The target is the nucleoid-associated protein DEF33_07275 from Eubacteriales, or possibly one domain of it: MGKFNGFNTGASNMQGLMRQAQRMQQEVARVQEEVGNTDFEASVGGGAVKVVVNGNKEFKSIEISPAAVDPDDVEMLQDLILSAVNEAVRLANETMEKEMSKVTGGLGNLGGFGF

The starting binder is a 94-residue minibinder: DDEIEIFRELLRILVQIFIYLLYNGYFEQALQVFYLILEVLRIFADSTFGDDGNPEFVRLFERFQEILRRFYENGGSDEAIEEFIEELEEFLDR

Modelled complex:
């Protein structure tokens, strides 16, 4: 048997696997684009601070309630801002990871590589 | 040869997906694709060399694992990505 005879039989399977891999690559790009352009909002302190970030980690807005601004307690405002920023980023990261896992979690479908 | 080219393209696509996932910190997802890459390399070696103990297949796996380990330890720099792709392409051209 020549070096490539078994590969000829596997070539049809490789074409199917290549189409599945190309589809996964397209889905990865789609998820990155769609979630990257999705806005994620976090609100802390009962609405005292609200932050919006997209999946690409571009911050779009911050809203601070005037009631949250106490010149004698700047530390409280700093803590509220940090909490809102960290929560917004966490939501963005969590969503991206979940959606990306759906794309790569099809490993069982690609398990046909086992032939 | 067309069959080798199909294999090379399949591996290139999977490696690109793997590097993208790894670079962006999607480690669980990258691991899933990594196992797929190993399976494709196994299929290629079985088709080309016809035995599980083939020294070329063992060298392929060792080189691939070493490159991935260095890439992972080095944080996925653009330089490490380029080096990884170049080494893999040179392997496929043999």
């Amino acid at each position: 048997m020549g070096k490539f005879n078994g590969f000829n039989t596997g070539a049809s399977n490789m074409q199917g696997l290549m189409r599945q891999a190309q589809r996964m690559q397209q889905e990865v790009a789609r998820v990155q684009e769609e979630v990257g352009n999705t806005d994620f909002e976090a609100s802390v302190g009962g609405g005292a601070v609200k932050v919006v970030v997209n999946g690409n980690k571009e911050f779009k807005s911050i809203e601070i309630s005037p009631a949250a601004v106490d010149p004698d307690d700047v530390e409280m405002l700093q803590d509220l801002i940090l909490s809102a920023v960290n929560e917004a980023v966490r939501l963005a990261n969590e969503t991206m990871e979940k959606e990306m896992s759906k794309v790569t979690g099809g490993l069982g479908n690609l398990g046909g590589f086992g032939f | 040869d067309d069959e080798i080219e199909i294999f090379r393209e399949l591996l290139r696509i999977l490696v690109q997906i793997f590097i993208y996932l790894l670079y962006n910190g999607y480690f669980e997802q990258a691991l899933q694709v990594f196992y797929l890459i190993l399976e494709v390399l196994r299929i290629f070696a079985d088709s080309t060399f016809g035995d599980d103990g083939n020294p070329e297949f063992v060298r392929l796996f060792e080189r691939f694992q070493e490159i991935l380990r260095r890439f992972y330890e080095n944080g996925g720099s653009d330089e490490a990505i380029e080096e990884f792709i170049e080494e893999l392409e040179e392997f496929l051209d043999r």

The site is largely helical and rich in methionine. The binder's first helix follows the target from Phe7 to Gln32, while its second meets the stretch from Met100 to Phe113. Nothing here is measured in a lab: every structure and outcome is a computed prediction. Each design edits the best so far, the template.

In the binder's first helix, Ile13 touches target Ala21 and Gln22, and Leu14 touches Ala21; in its second, Leu36 meets target Leu107 and Phe113. Is Ile13Met/Leu14Met/Leu36Asn predicted to be a weaker or stronger partner? Far weaker, with no reliable pose. Polar asparagine may suit that oily patch poorly, though the methionines could share the blame.

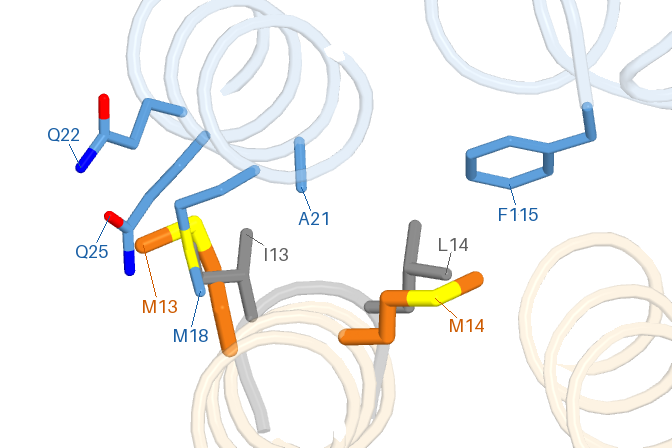
Ile13Met and Leu14Met near target Ala21 and Gln22, with old side chains gray, new ones orange and target residues blue. Each close-up shows one of several predicted models, with close polar atoms joined by dashes; a bond that most other predictions lack is treated as absent in the text.

Binder Glu9 rests on target Met18, and Leu10 on target Met14, Leu17 and Met18. Does Glu9Arg/Leu10Gln improve predicted binding? No, it is far worse, and no pose is trustworthy. Plausibly, glutamine brings a polar amide where the surface favors hydrocarbon, but arginine's part is unresolved.

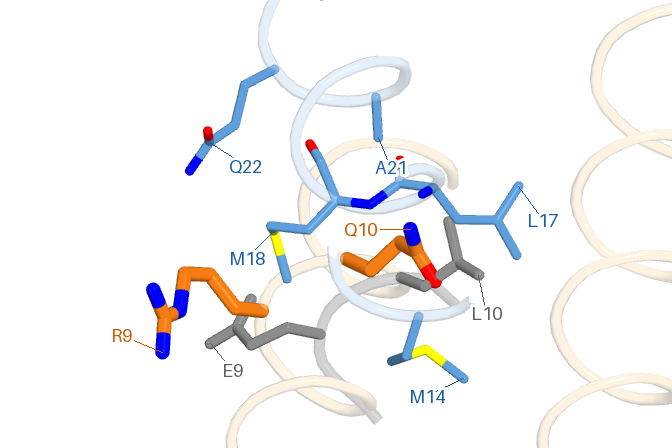
Glu9Arg and Leu10Gln by target Met14, Leu17 and Met18.

Take binder Glu9 alone, still against target Met18. Which way does predicted affinity move with Glu9Phe? Downward. The ring keeps that contact, but binder Leu36 and Glu39 lose target Phe113. Its bulk may shift the fit at a distance.

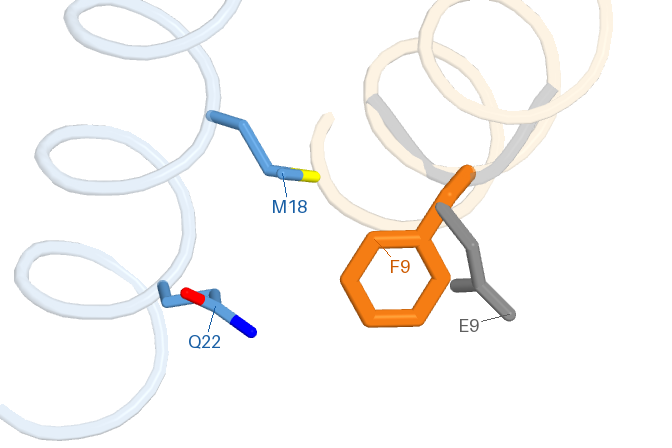
Glu9Phe beside target Met18 and Gln22.

On the second helix, binder Gln29 touches target Met100, Ser101 and Thr104, hydrogen-bonding to the serine, and Glu39 touches target Phe113. Is Gln29Asn/Glu39Gln a weaker or stronger predicted partner? Apparently neither. Asn29 keeps the hydrogen bond, Gln39 has no lasting contact, and binder Glu28 comes near the like-charged target Glu97. The preserved bond may cushion the change.

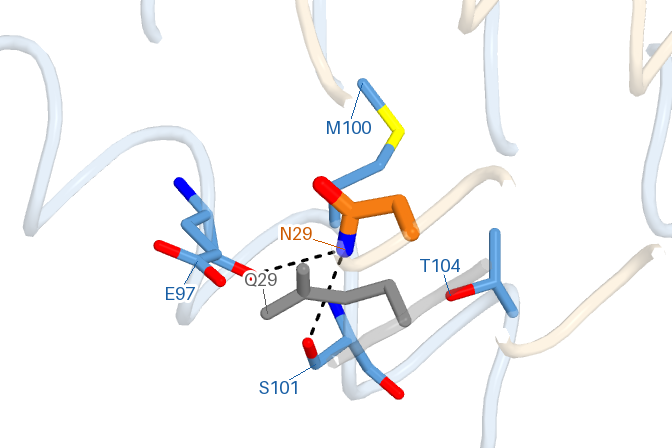
Gln29Asn among target Met100, Ser101 and Thr104.

Binder Gln32 hydrogen-bonds to target Thr104, Ile43 touches target Phe113, and Glu9 touches target Met18. Should we expect better binding from Glu9Ile/Gln32Tyr/Ile43Val? No, much worse, with no dependable pose. Tyrosine might crowd the threonine, although none of these edits is isolated.

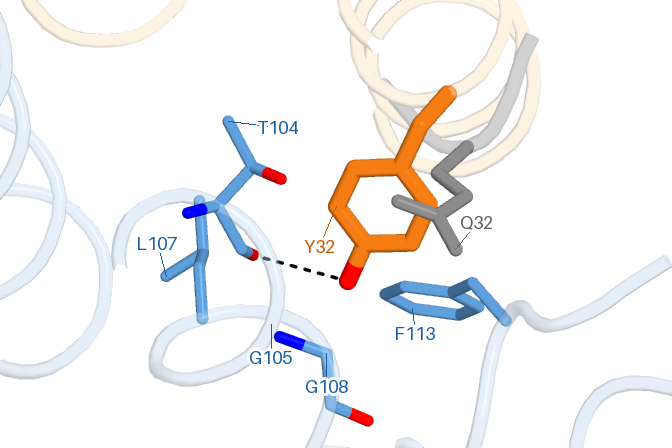
Gln32Tyr near target Thr104 and Gly105.

Binder Glu3 lies against target Phe7 and Asn8, Tyr20 touches target Val28 and hydrogen-bonds to target Gln32, and Val40 grazes target Phe113. Where does predicted affinity go with Glu3Arg/Tyr20Gln/Val40Trp? Sharply down, and the pose becomes uncertain. Losing the tyrosine's packing or accommodating a large tryptophan could be costly, as could the charge reversal.

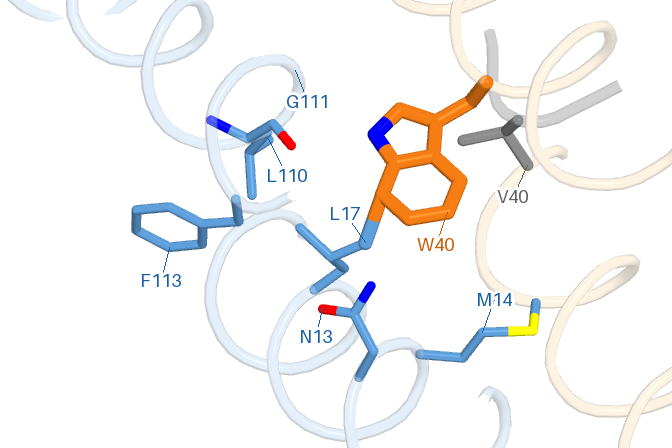
Val40Trp near target Met14, Leu17 and Phe113.

Late in the first helix, binder Leu21 touches target Met100. Does Leu21Ile make a weaker or stronger partner in the prediction? Weaker. Isoleucine meets target Val28 instead, and binder Ser47 loses target Phe7. Branching nearer the backbone probably alters the fit, even at equal size.

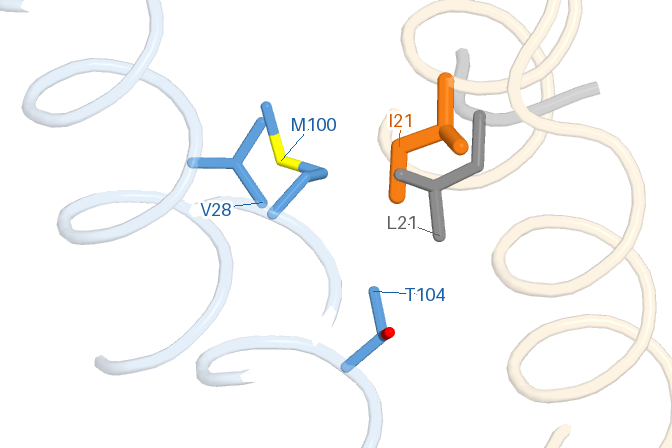
Leu21Ile with target Val28 and Met100.

Binder Glu3, Leu14 and Leu21 touch target Phe7 and Asn8, Ala21, and Met100, respectively. Does Glu3Lys/Leu14Val/Leu21Val help predicted binding? No, it falls steeply, without a credible pose. Valine branches early, like isoleucine, and two shortened side chains may leave gaps; the lysine's role is unknown.

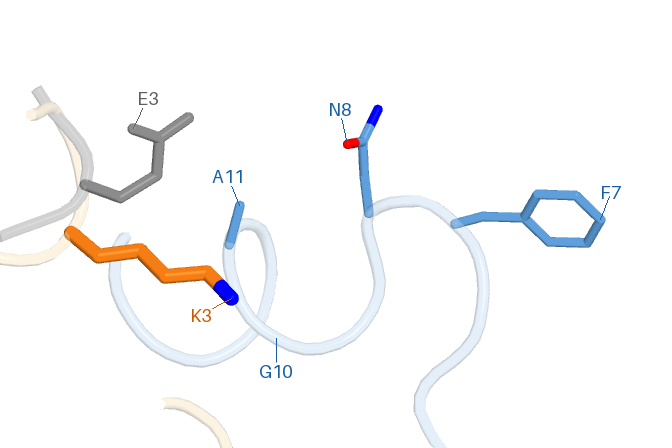
Glu3Lys near target Phe7 and Asn8.

Return to binder Gln29, with its hydrogen bond to target Ser101 and packing on Met100 and Thr104. Which way does Gln29Ala move predicted affinity? Upward, so this becomes the template. Alanine gives up that bond but keeps the methionine and threonine contacts, and the backbones of binder residues 28 and 29 now hydrogen-bond to target Glu97. A side chain smaller even than asparagine likely lets the helix settle closer, outweighing contacts lost at binder Glu3, Leu21 and Glu39.

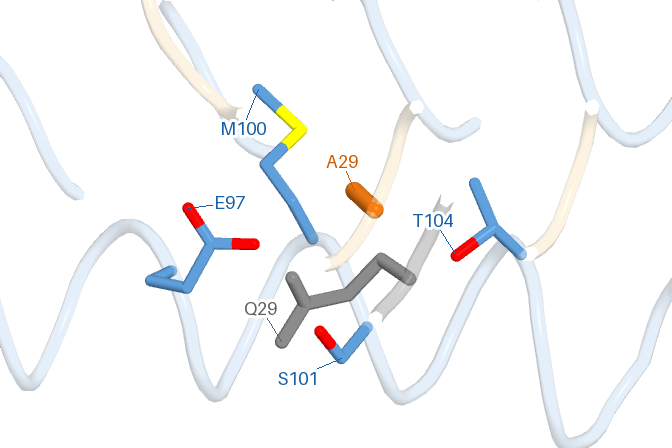
Gln29Ala with target Glu97, Met100 and Thr104.

In this template, binder Glu3 has no persistent target contact. Is Glu3Gln expected to be a weaker or stronger partner? Neither, it appears. Glutamine reaches target Ala11 and binder Val40 touches target Phe113, but these contacts may be too peripheral to matter. Glu3 stays.

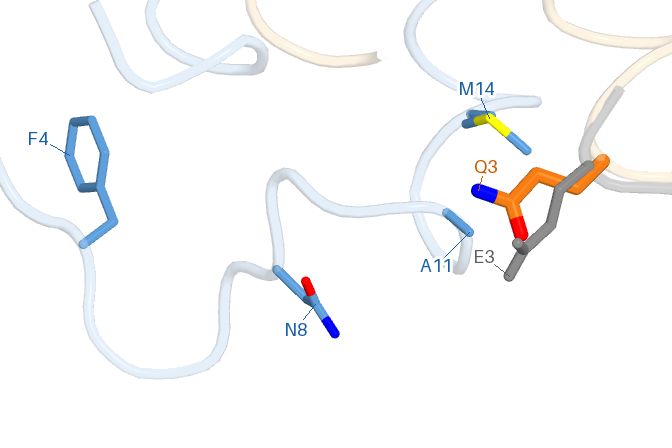
Glu3Gln near target Ala11 and Met14.

Binder Leu10 now touches target Leu17 and Met18, while binder Gln32 touches target Ser101 and hydrogen-bonds to Thr104 and the Gly105 backbone. Does Leu10Val/Gln32Asn improve predicted binding? Yes, and both edits enter the template. Valine keeps both hydrophobic partners, asparagine bonds to target Thr104 and the Ser101 backbone, and binder Leu21 regains target Met100. Shorter side chains of unchanged chemistry may fit more snugly, though neither earns the credit alone.

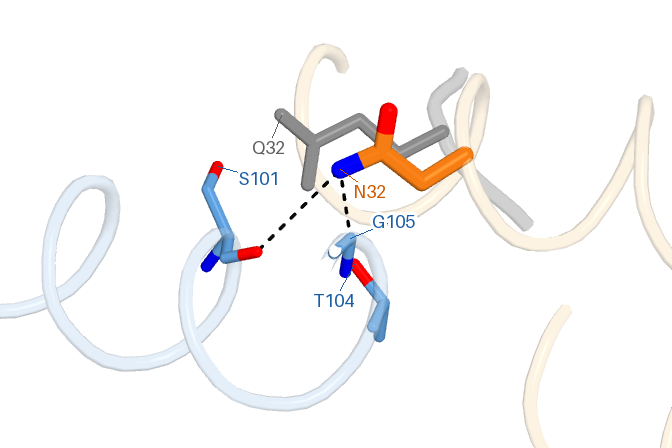
Gln32Asn beside target Ser101, Thr104 and Gly105.

In the loop between the helices, binder Tyr26 touches target Met96 and Met100 and hydrogen-bonds to target Gln32. Where does Tyr26Leu take predicted affinity? Nowhere much, so tyrosine stays. Leucine loses the bond but keeps both methionines and adds target Glu97, suggesting that hydrophobic packing suffices here.

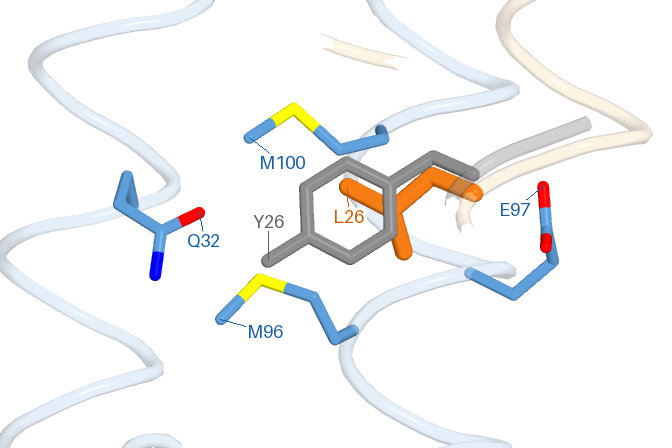
Tyr26Leu with target Gln32, Met96 and Met100.

Binder Glu28 touches target Ser101 and bonds through its backbone to the like-charged target Glu97; Glu66, on the third helix, has no regular contact. Is Glu28Gln/Glu66Ala a weaker or stronger predicted partner? Apparently neither, and the template stands. Gln28 keeps the backbone bond, dropping the charge and the serine contact, while Ala66 still has no stable partner. The repulsion may cost little.

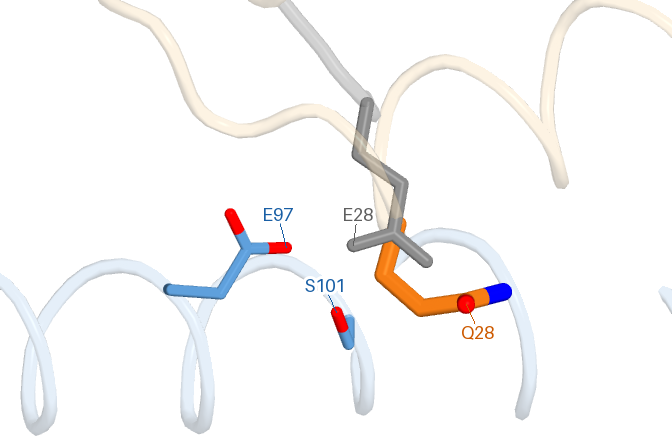
Glu28Gln beside target Glu97 and Ser101.

Binder Glu9 still touches target Met18, Tyr26 meets target Gln32, Met96 and Met100, and Glu28 meets target Glu97. Does Glu9Ser/Tyr26Leu/Glu28Gln raise predicted binding? No, it stays about the same, and nothing is kept. Serine retains Met18, the other two pack as in their earlier designs, and binder Ala29 loses a backbone bond to target Ser101. Position 9 seems not to need its charge.

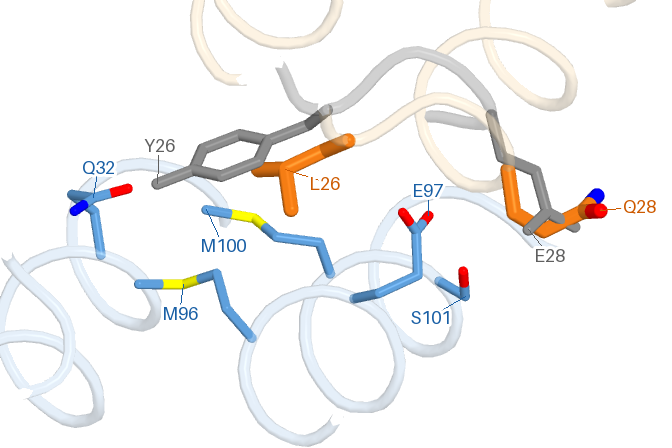
Tyr26Leu and Glu28Gln with target Met96, Glu97 and Met100.

Binder Leu36 now touches target Met24, with Glu28 still against target Glu97. Which way does predicted affinity move with Glu28Gln/Leu36Met? It stays put, as does the template. Gln28 keeps its backbone bond, and flexible Met36 adds target Thr104 and Phe113. Binder Ala29 trades its target Ser101 bond for packing on Thr104, so gains and losses may cancel.

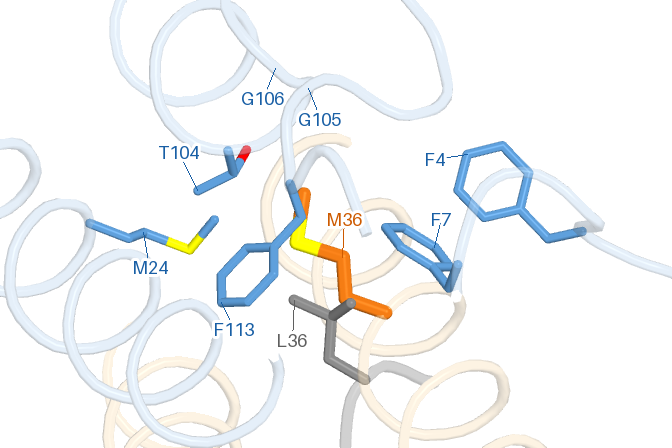
Leu36Met among target Met24, Thr104 and Phe113.

Along the second helix, binder Phe27 bonds through its backbone to target Glu97, while Val40 and Ile43 lack steady contacts. Is Phe27Tyr/Val40Leu/Ile43Tyr predicted to be a weaker or stronger partner? Stronger, and all three edits are kept. Tyr27 preserves the backbone bond, Leu40 reaches target Leu17, and Tyr43 meets target Phe4. Binder Phe44 and Phe57 also gain target Leu17 and Met14, respectively. A broader hydrophobic surface is the likely reason, though the edits cannot be separated.

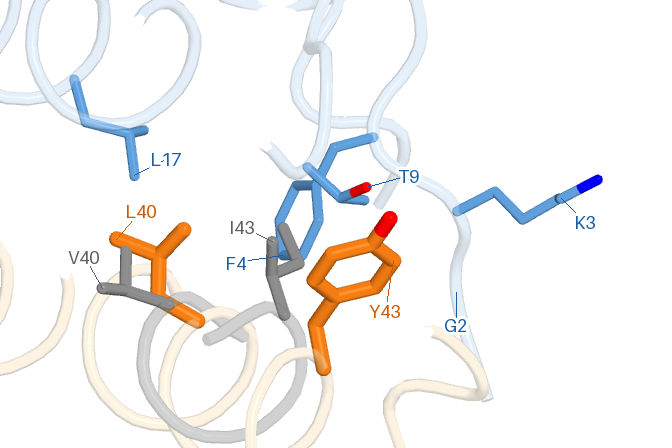
Val40Leu and Ile43Tyr near target Phe4 and Leu17, with the old binder laid onto the new pose.

That design is the overall best, with a confidently modelled interface and far stronger predicted binding than the start. It carries Leu10Val/Phe27Tyr/Gln29Ala/Gln32Asn/Val40Leu/Ile43Tyr: DDEIEIFREVLRILVQIFIYLLYNGYYEAALNVFYLILELLRYFADSTFGDDGNPEFVRLFERFQEILRRFYENGGSDEAIEEFIEELEEFLDR

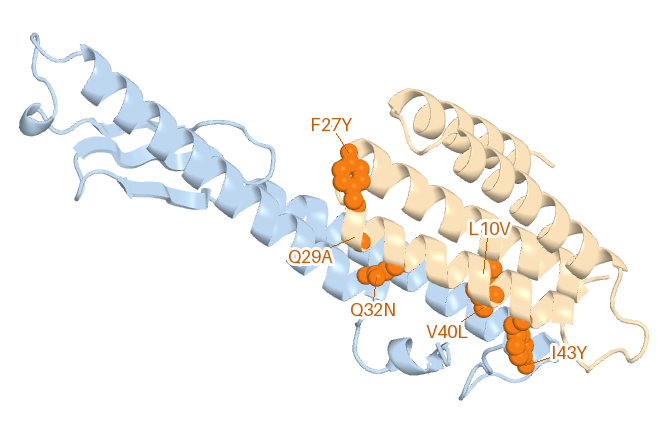
The final complex, with the target pale blue, the binder pale orange and side chains that differ from the start as orange spheres.

What does this target want from a binder? The predictions favor hydrophobic side chains at binder positions 10, 13, 14 and 17 along target Leu17 to Gln25, with Tyr20 reaching target Gln32 and Leu21 against target Met100. They favor tiny alanine at binder 29, whose backbone can reach target Glu97, and a short amide at 32 for target Thor104's hydroxyl, the latter tested together with Val10. Leucine at binder 40 and an aromatic at 43, also tested within a group, extend the packing to target Leu17 and Phe4. Binder positions 3, 26 and 28 tolerate modest changes, and 36 accepts leucine or methionine. The predictions disfavor phenylalanine at 9 and isoleucine at 21. On the weaker evidence of combined edits, they also warn against polar residues at 10 or 36, and bulky rings at 32 or 40.